# Antibody Fv variants against a mycobacterial acyl carrier protein

The target is acyl carrier protein from Mycobacteriaceae.

Target sequence: MKPSTPEAVSAALTEILRDDMNVDVRRVTPESRLIDDVGLDSVAFAVGMVAIEDKLGVALSEEDLLSCDTVGDLEAAILIKVPAAQANS

Starting Fv, numbered sequentially along each chain: VH: EVQLVQSGAEVKKPGASVKVSCKASGYTFTSYYMHWVRQAPGQGLEWIGYIDPATGRATYARKFQGRVTMTADTSTSTVYMELSSLRSEDTAVYYCARPEKSFRGSFAYWGQGTLVTVSS VL: DVQVTQSPSSLSASVGDRVTITCRSSQSLQTNLGFLGLSWYLHKPGKAPQLLIYEASKRASGVPDRFSGSGSGTDFTLTISSLQPEDFATYYCQQSLMLPLTFGQGTKVEIK

The two are predicted to dock like this:
Amino acid sequence: MKPSTPEAVSAALTEILRDDMNVDVRRVTPESRLIDDVGLDSVAFAVGMVAIEDKLGVALSEEDLLSCDTVGDLEAAILIKVPAAQANS
Amino acid sequence: EVQLVQSGAEVKKPGASVKVSCKASGYTFTSYYMHWVRQAPGQGLEWIGYIDPATGRATYARKFQGRVTMTADTSTSTVYMELSSLRSEDTAVYYCARPEKSFRGSFAYWGQGTLVTVSS
Amino acid sequence: DVQVTQSPSSLSASVGDRVTITCRSSQSLQTNLGFLGLSWYLHKPGKAPQLLIYEASKRASGVPDRFSGSGSGTDFTLTISSLQPEDFATYYCQQSLMLPLTFGQGTKVEIK
């Protein structure tokens, strides 16, 4: 079962960042910039996108990623796209 | 300067449909979701849904599913919200609203509002 | 759905008063990464709503510093440190974290 509450989605994303993307999440804030502050490269983004789709059911497009500068942007993008509570209404 | 300009007030009978427009300027139209929010007389604010203008995909609050349709015309930078099977409780001011960032849900920019009156 | 409830529903105050409005959420609006998905709006009849505070405590552009927001988890507060004549309006909190986006029922601030 994929997470659908804000708390559960955030926890899963935190684990993806820590475990799949090797981010030190203890130093991360919503204002942390994905490239400049966290230091993600194209490989880390590719790994992260696969893990996000697998564990959260959210597919982020190239256009979605261009809209994300910070960790807060990425988290918001996932939360608004989570399908279970709003997708079929 | 970001501007959202909505179509004028509408008076409709129960059972009819209404289509409200929201013309955007001052930013890249396809880079931001557009939301719709309404306020009935004497009531609070109620979120209706959003459209992604880049793809034309929309998401609606459950209450409105089946009665609301949102569309976007990128050539005119205009979004539309159509509400069908109108009832008196749909009488409200309807707002388009844009977040500061595409996926954020905090609305920094609002249209001027469109009064829709549903009366016999 | 995440519900947010404001208190009080209305209040009367004089110019210069300190005003406090609270907002309580049915679920935490604080994420593991520290994001706070709570916003505050000012709304006057005949005008569009105006964003005052986003992410619980961040003041929107052009908003006077007498407006401040605080809180975490499920409990949030908007404070107006010295009420001005233009501040008589209805205030809404809004959870800005997850769909469907939901608003509090509003707090009407009236001049005494």
């Amino acid at each position: 079962m994929k997470p659908s509450t804000p708390e559960a989605v955030s926890a899963a994303l935190t684990e993806i960042l820590r475990d799949d993307m090797n981010v030190d999440v203890r130093r991360v804030t919503p204002e942390s910039r994905l490239i400049d502050d966290v230091g993600l490269d194209s490989v880390a983004f590719a790994v992260g996108m696969v893990a996000i789709e697998d564990k959260l059911g959210v597919a982020l497009s190239e256009e979605d990623l261009l809209s994300c500068d910070t960790v807060g942007d990425l988290e918001a993008a996932i939360l608004i796209k989570v399908p279970a509570a709003q997708a079929n209404s | 300067e970001v501007q959202l300009v909505q179509s004028g007030a509408e008076v409709k009978k129960p059972g009819a449909s209404v289509k409200v427009s929201c013309k955007a300027s001052g930013y890249t139209f396809t880079s931001y979701y557009m939301h719709w929010v309404r306020q009935a007389p004497g009531q609070g604010l109620e979120w209706i849904g959003y459209i992604d203008p880049a793809t034309g995909r929309a998401t609606y609050a459950r209450k409105f599913q089946g009665r609301v349709t949102m569309t976007a015309d990128t050539s005119t930078s205009t979004v539309y919200m159509e509400l069908s099977s109108l009832r008196s409780e749909d009488t409200a001011v309807y707002y388009c609203a844009r977040p500061e960032k595409s996926f954020r849900g905090s609305f920094a920019y609002w249209g001027q509002g469109t009064l829709v009156t549903v009366s016999s | 759905d995440v519900q947010v409830t404001q208190s009080p529903s209305s209040l009367s105050a004089s110019v210069g008063d300190r005003v406090t409005i609270t907002c309580r959420s049915s679920q935490s609006l604080q994420t593991n990464l520290g994001f706070l998905g709570l916003s505050w709006y000012l709304h006057k009849p005949g005008k569009a709503p105006q964003l005052l505070i986003y992410e619980a405590s961040k003041r929107a552009s052009g908003v006077p510093d007498r407006f401040s927001g605080s809180g975490s988890g499920t409990d949030f507060t908007l404070t107006i440190s010295s009420l001005q004549p233009e501040d008589f309006a209805t205030y809404y909190c809004q959870q800005s974290l997850m769909l469907p986006l939901t608003f509090g029922q509003g707090t009407k601030v009236e001049i005494k």

All structures and outcomes are computed rather than measured, with each effect on binding judged by how a model scores the interface.

1. Light L99→P, in CDR-L3, is far superior to the starting design by the score. The leucine lies against target I80 and Q86, while the proline keeps I80 and meets P83 instead. Light L101 also reaches target I80, and heavy Y50 and R104 gain hydrogen bonds to the target backbone. Proline restricts the backbone, so it may hold the loop in a shape that suits this surface. This design becomes the template for further changes.

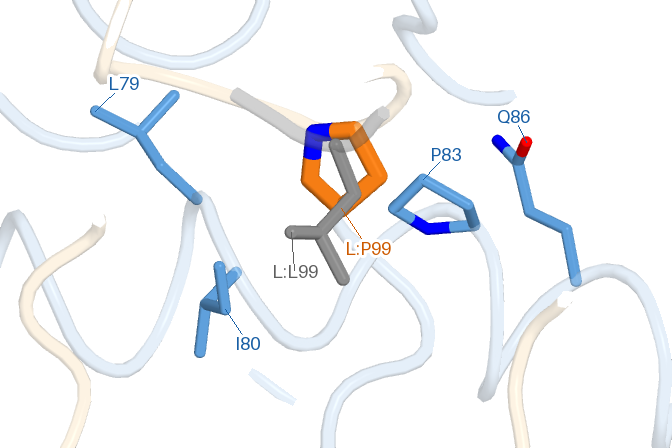
Light L99→P beside target L79, I80, P83 and Q86, with the old side chain gray, the new one orange and target residues blue. These views use one predicted model apiece and draw its polar contacts as dashes; some don't hold up in repeat predictions, and the text doesn't count them.

2. With heavy S102→R, in CDR-H3, the modelled interface improves. Serine only grazes target S67, whereas arginine extends along E63, D64 and S67 and forms a salt bridge with D64. A long, positive side chain plausibly complements this acidic patch. The change joins the template.

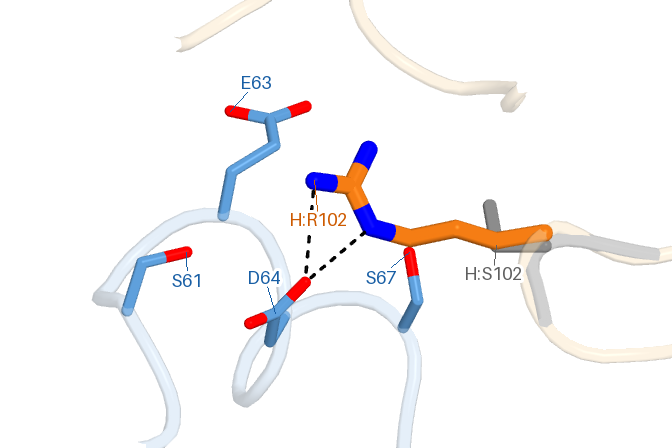
Heavy S102→R with target S61, E63, D64 and S67.

3. Heavy R102→S together with light N32→F, in CDR-L1, is expected to hurt. The serine gives up the salt bridge to target D64. The phenylalanine keeps the backbone hydrogen bond to target S10, but rests against E7 and A11 rather than S10 and A11. Losing the arginine could be enough to explain the decline. The template stays.

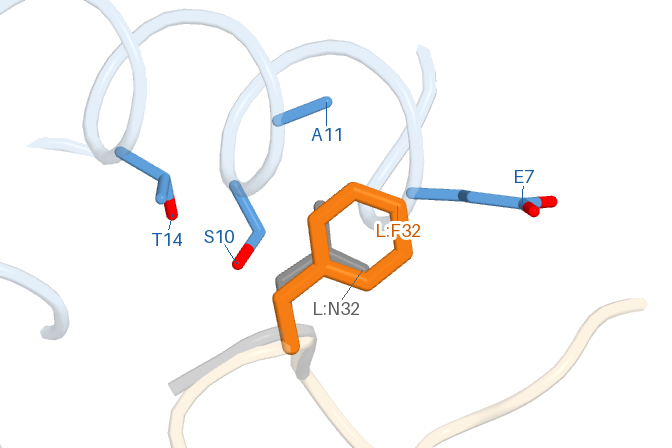
Light N32→F with target E7, S10, A11 and T14.

4. When heavy F103→K and R104→F are combined in CDR-H3, the modelled interface deteriorates sharply. Heavy 103 trades broad contact, including target C68, A76, A77 and I80, for a salt bridge to D64. Heavy 104 stays beside target D73 and A76 but no longer pairs with the aspartate's charge. The cost may come from that lost pairing, from lysine near a nonpolar patch, or both. Neither change is kept.

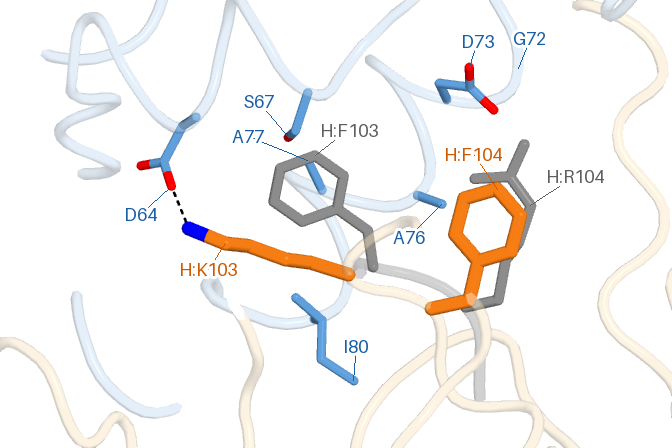
Heavy F103→K and R104→F with target D64, S67, G72, D73, A76, A77 and I80.

5. Light T31→V with light G34→S, both in CDR-L1, leaves the score about level. Threonine touches target S10 and hydrogen-bonds to E75, while valine, which lacks a hydroxyl, sits against P6 and E7. The new serine supplies its own hydrogen bond to target E75, so one change may offset the other. The template is retained.

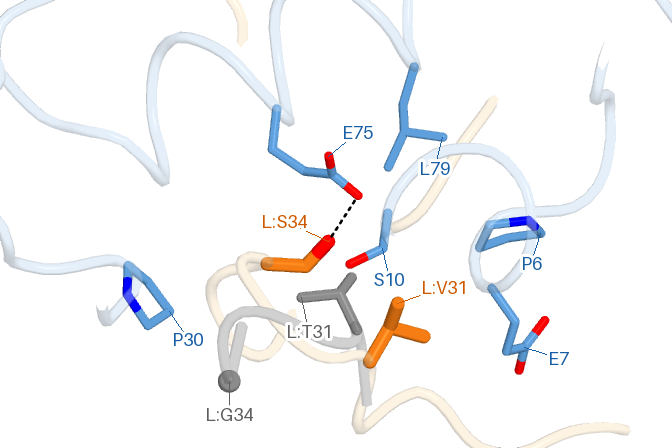
Light T31→V and G34→S with target P6, E7, S10, P30, E75 and L79.

6. Light G34→R is expected to make little difference. Arginine leans on target P30, which glycine hardly reaches, but light N32 loses its close fit against target S10 and A11. There seems to be room for a large side chain here without any net reward, and the change is not kept.

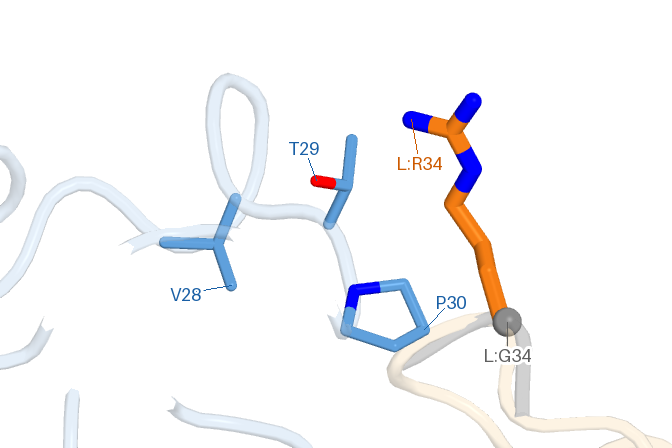
Light G34→R near target V28, T29 and P30.

7. Heavy R102→G plus light S28→N, in CDR-L1, is far inferior by the score. Glycine loses the arginine's contacts with target E63, D64 and S67, salt bridge included. Light 28 remains at the fringe, near target P6, with either side chain. The heavy change is the likelier cause, perhaps also by loosening the loop, though this pair cannot prove it. Both are dropped.

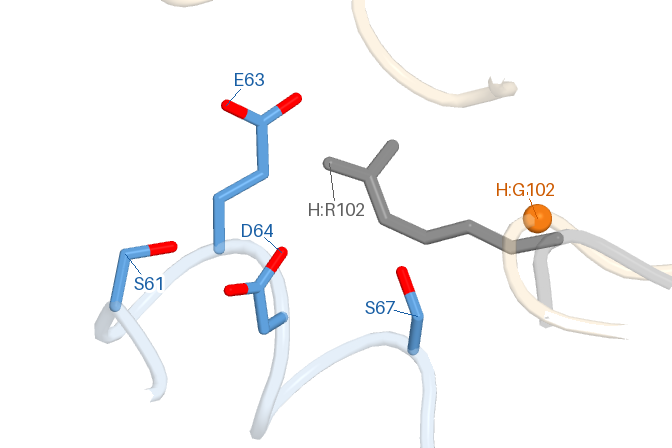
Heavy R102→G with target S61, E63, D64 and S67.

8. With heavy R102→S and light P99→A, the modelled interface deteriorates. The salt bridge to target D64 disappears again, and alanine only skims L79, I80 and P83, where proline sits firmly against I80. Either loss may contribute, and the template keeps both arginine and proline.

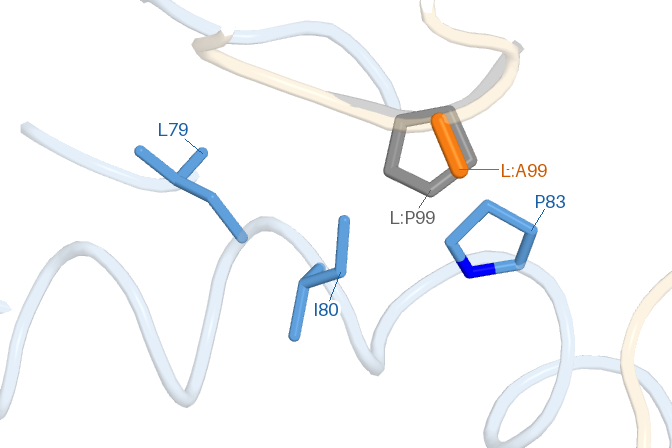
Light P99→A with target L79, I80 and P83.

9. Heavy F103→S combined with light F35→L, in CDR-L1, is expected to help. Of the heavy phenylalanine's broad footprint, serine retains only target A77. The leucine keeps the contact with target P30 and adds E75, while nearby light L33 gains target V71. A better seated CDR-L1 may be responsible, but this design alone cannot divide the credit. Both changes enter the template.

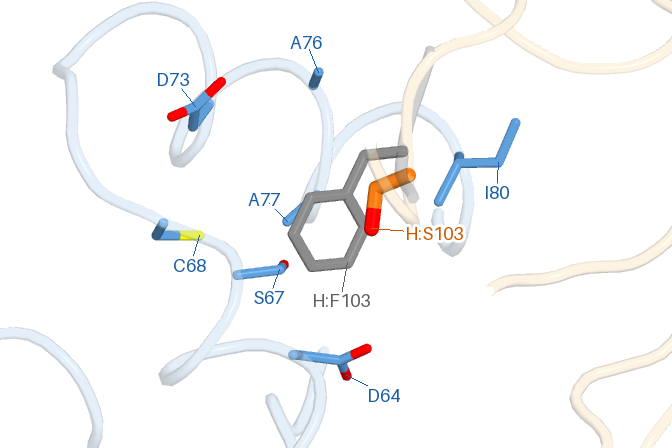
Heavy F103→S with target D64, S67, C68, D73, A76, A77 and I80.

10. Light N32→L is roughly equal to the new template by the score. Like asparagine, leucine touches target S10 and A11 and keeps the backbone hydrogen bond to S10. A bond made through the main chain probably depends little on the side chain. The asparagine stays.

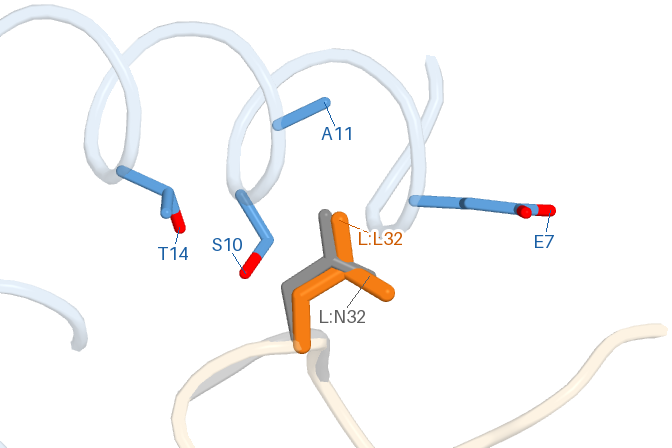
Light N32→L with target E7, S10, A11 and T14.

11. With heavy Y50→A, in CDR-H2, and light G34→D, the modelled interface holds about steady. The tyrosine lies against target I80 and hydrogen-bonds to its backbone, and alanine does neither. The aspartate makes fuller contact with target P30 than glycine does. Either the tyrosine is dispensable or gains elsewhere mask its loss. Neither change is carried forward.

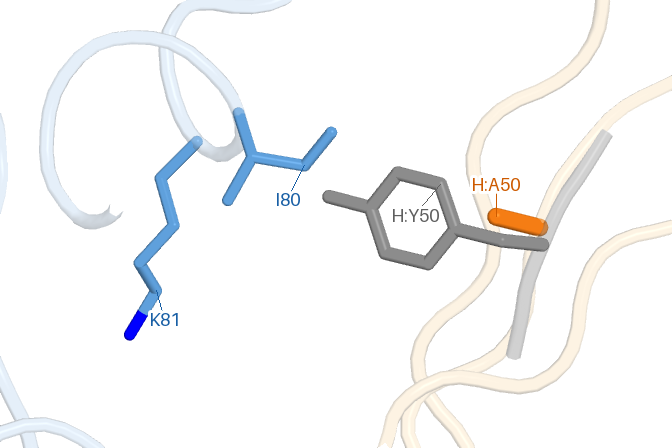
Heavy Y50→A near target I80 and K81.

12. Heavy R102→S, made alone, is inferior by the score. Arginine spans target E63 and S67 and pairs with D64, while serine just brushes D64 and S67. This mirrors design 2 and supports the inference that reach and positive charge matter here. The template keeps arginine.

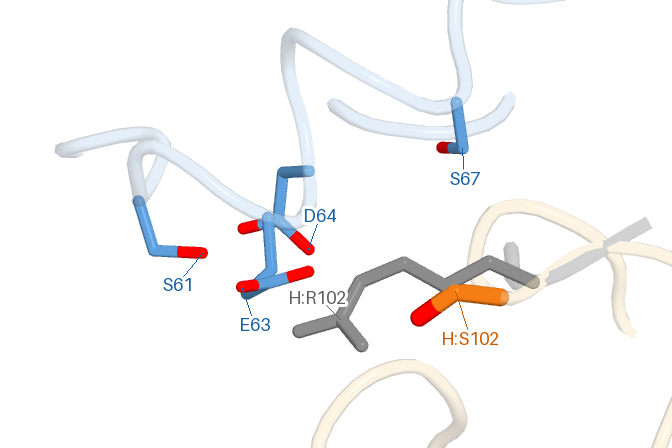
Heavy R102→S with target S61, E63, D64 and S67.

13. Heavy S31→R, in CDR-H1, is expected neither to help nor to hurt. Both side chains make only glancing contact with target E63. Extra positive charge near the acidic patch seems to offer little when no salt bridge forms, and the change is left out.

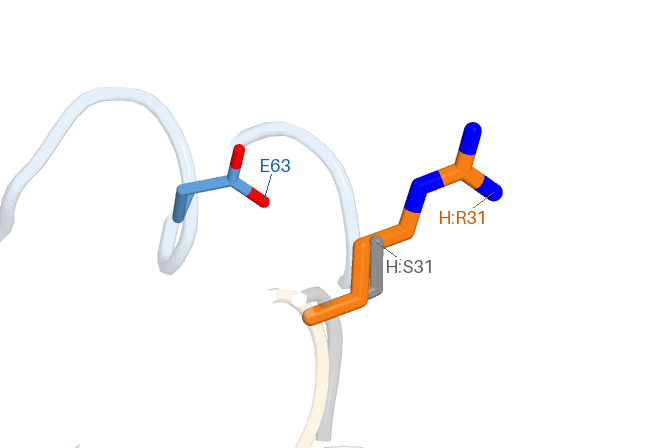
Heavy S31→R near target E63.

14. Heavy Y33→D, also in CDR-H1, is expected to hurt. Tyrosine hydrogen-bonds to target D64 and rests against I80, whereas aspartate pairs with K81, and the Fv shifts on the target. Heavy D52 and R102 find new salt bridges, but heavy K101 loses target D73 and heavy Y50 loses its fit against target I80. The new charge pairs apparently fail to make up for the original arrangement, so tyrosine stays.

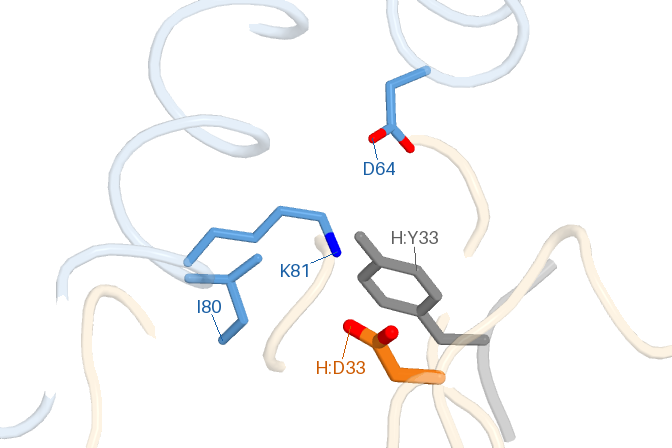
Heavy Y33→D with target D64, I80 and K81.

15. Heavy S103→F leaves the score essentially unchanged. The restored ring extends contact from target A77 to D64, S67, C68, A76 and I80, while light L35 loses target E75. The larger footprint brings no predicted advantage, which points to light F35→L as the main source of the gain in design 9. The template retains serine.

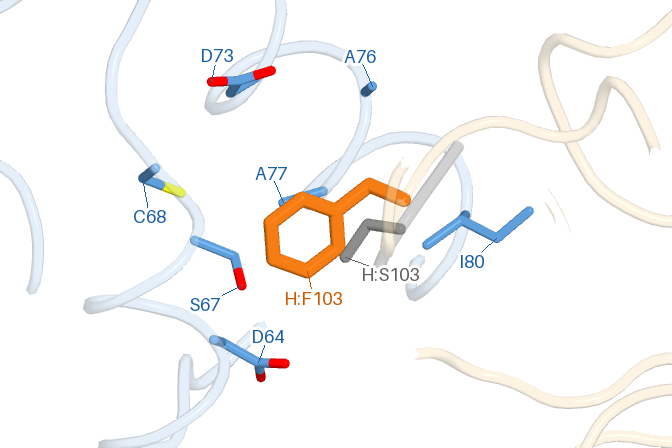
Heavy S103→F with target D64, S67, C68, D73, A76, A77 and I80.

16. With heavy R102→G alone, the modelled interface deteriorates. Glycine leaves target E63, D64 and S67 and only grazes D73 and A76. Heavy R104 takes over the salt bridge to target D64, but heavy K101 loses its own to target D73. The loop appears to rearrange without fully replacing the arginine, and the change is not kept.

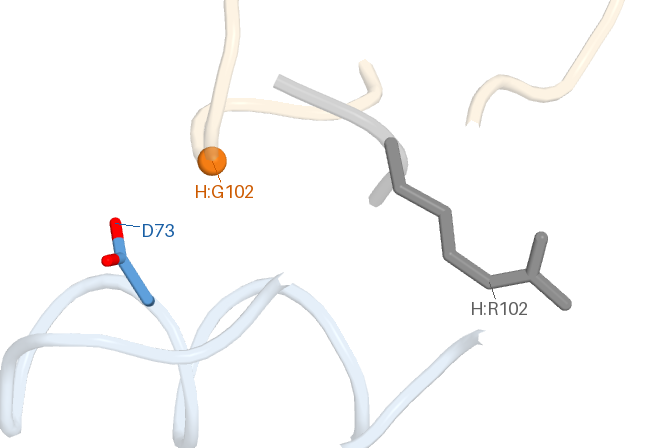
Heavy R102→G near target D73, with the old binder laid onto the new pose.

The best design overall is design 9, which carries heavy S102→R and F103→S and light F35→L and L99→P. It is far superior to the start by the score, and its interface is predicted with confidence.

Final sequence: VH: EVQLVQSGAEVKKPGASVKVSCKASGYTFTSYYMHWVRQAPGQGLEWIGYIDPATGRATYARKFQGRVTMTADTSTSTVYMELSSLRSEDTAVYYCARPEKRSRGSFAYWGQGTLVTVSS VL: DVQVTQSPSSLSASVGDRVTITCRSSQSLQTNLGLLGLSWYLHKPGKAPQLLIYEASKRASGVPDRFSGSGSGTDFTLTISSLQPEDFATYYCQQSLMPPLTFGQGTKVEIK

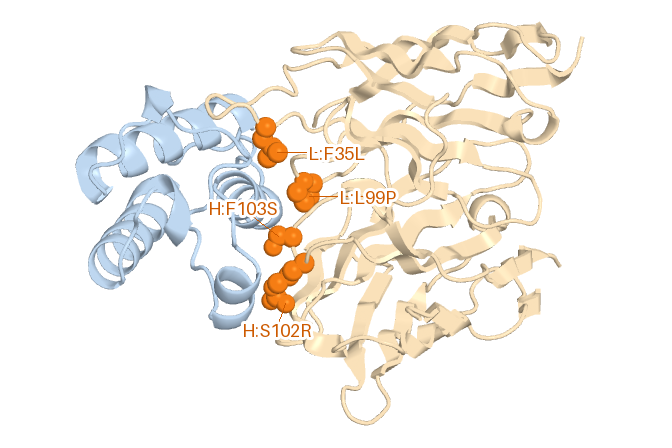
The whole final complex, with the target pale blue, the binder pale orange and side chains that differ from the start as orange spheres.

The predictions favor a binder that meets this target's acidic residues with a basic CDR-H3. Arginine at heavy 102, paired with target D64, has the most consistent support. Heavy K101 and R104 both pair with target D73, though neither is tested alone. Around target I80, the predictions favor proline at light 99 and tyrosine at heavy 33, which also hydrogen-bonds to target D64. In CDR-L1, leucine appears preferable to phenylalanine at light 35. Light L33, never varied, covers the nonpolar patch of target L13, L17 and V71, and the hydroxyl of light T31 meets target E75.

Heavy 31 and 103 and light 32 and 34 accept quite different side chains with little predicted effect, so added bulk or charge is not enough by itself. The predictions argue against serine or glycine at heavy 102, aspartate at heavy 33, and lysine at heavy 103 combined with phenylalanine at heavy 104.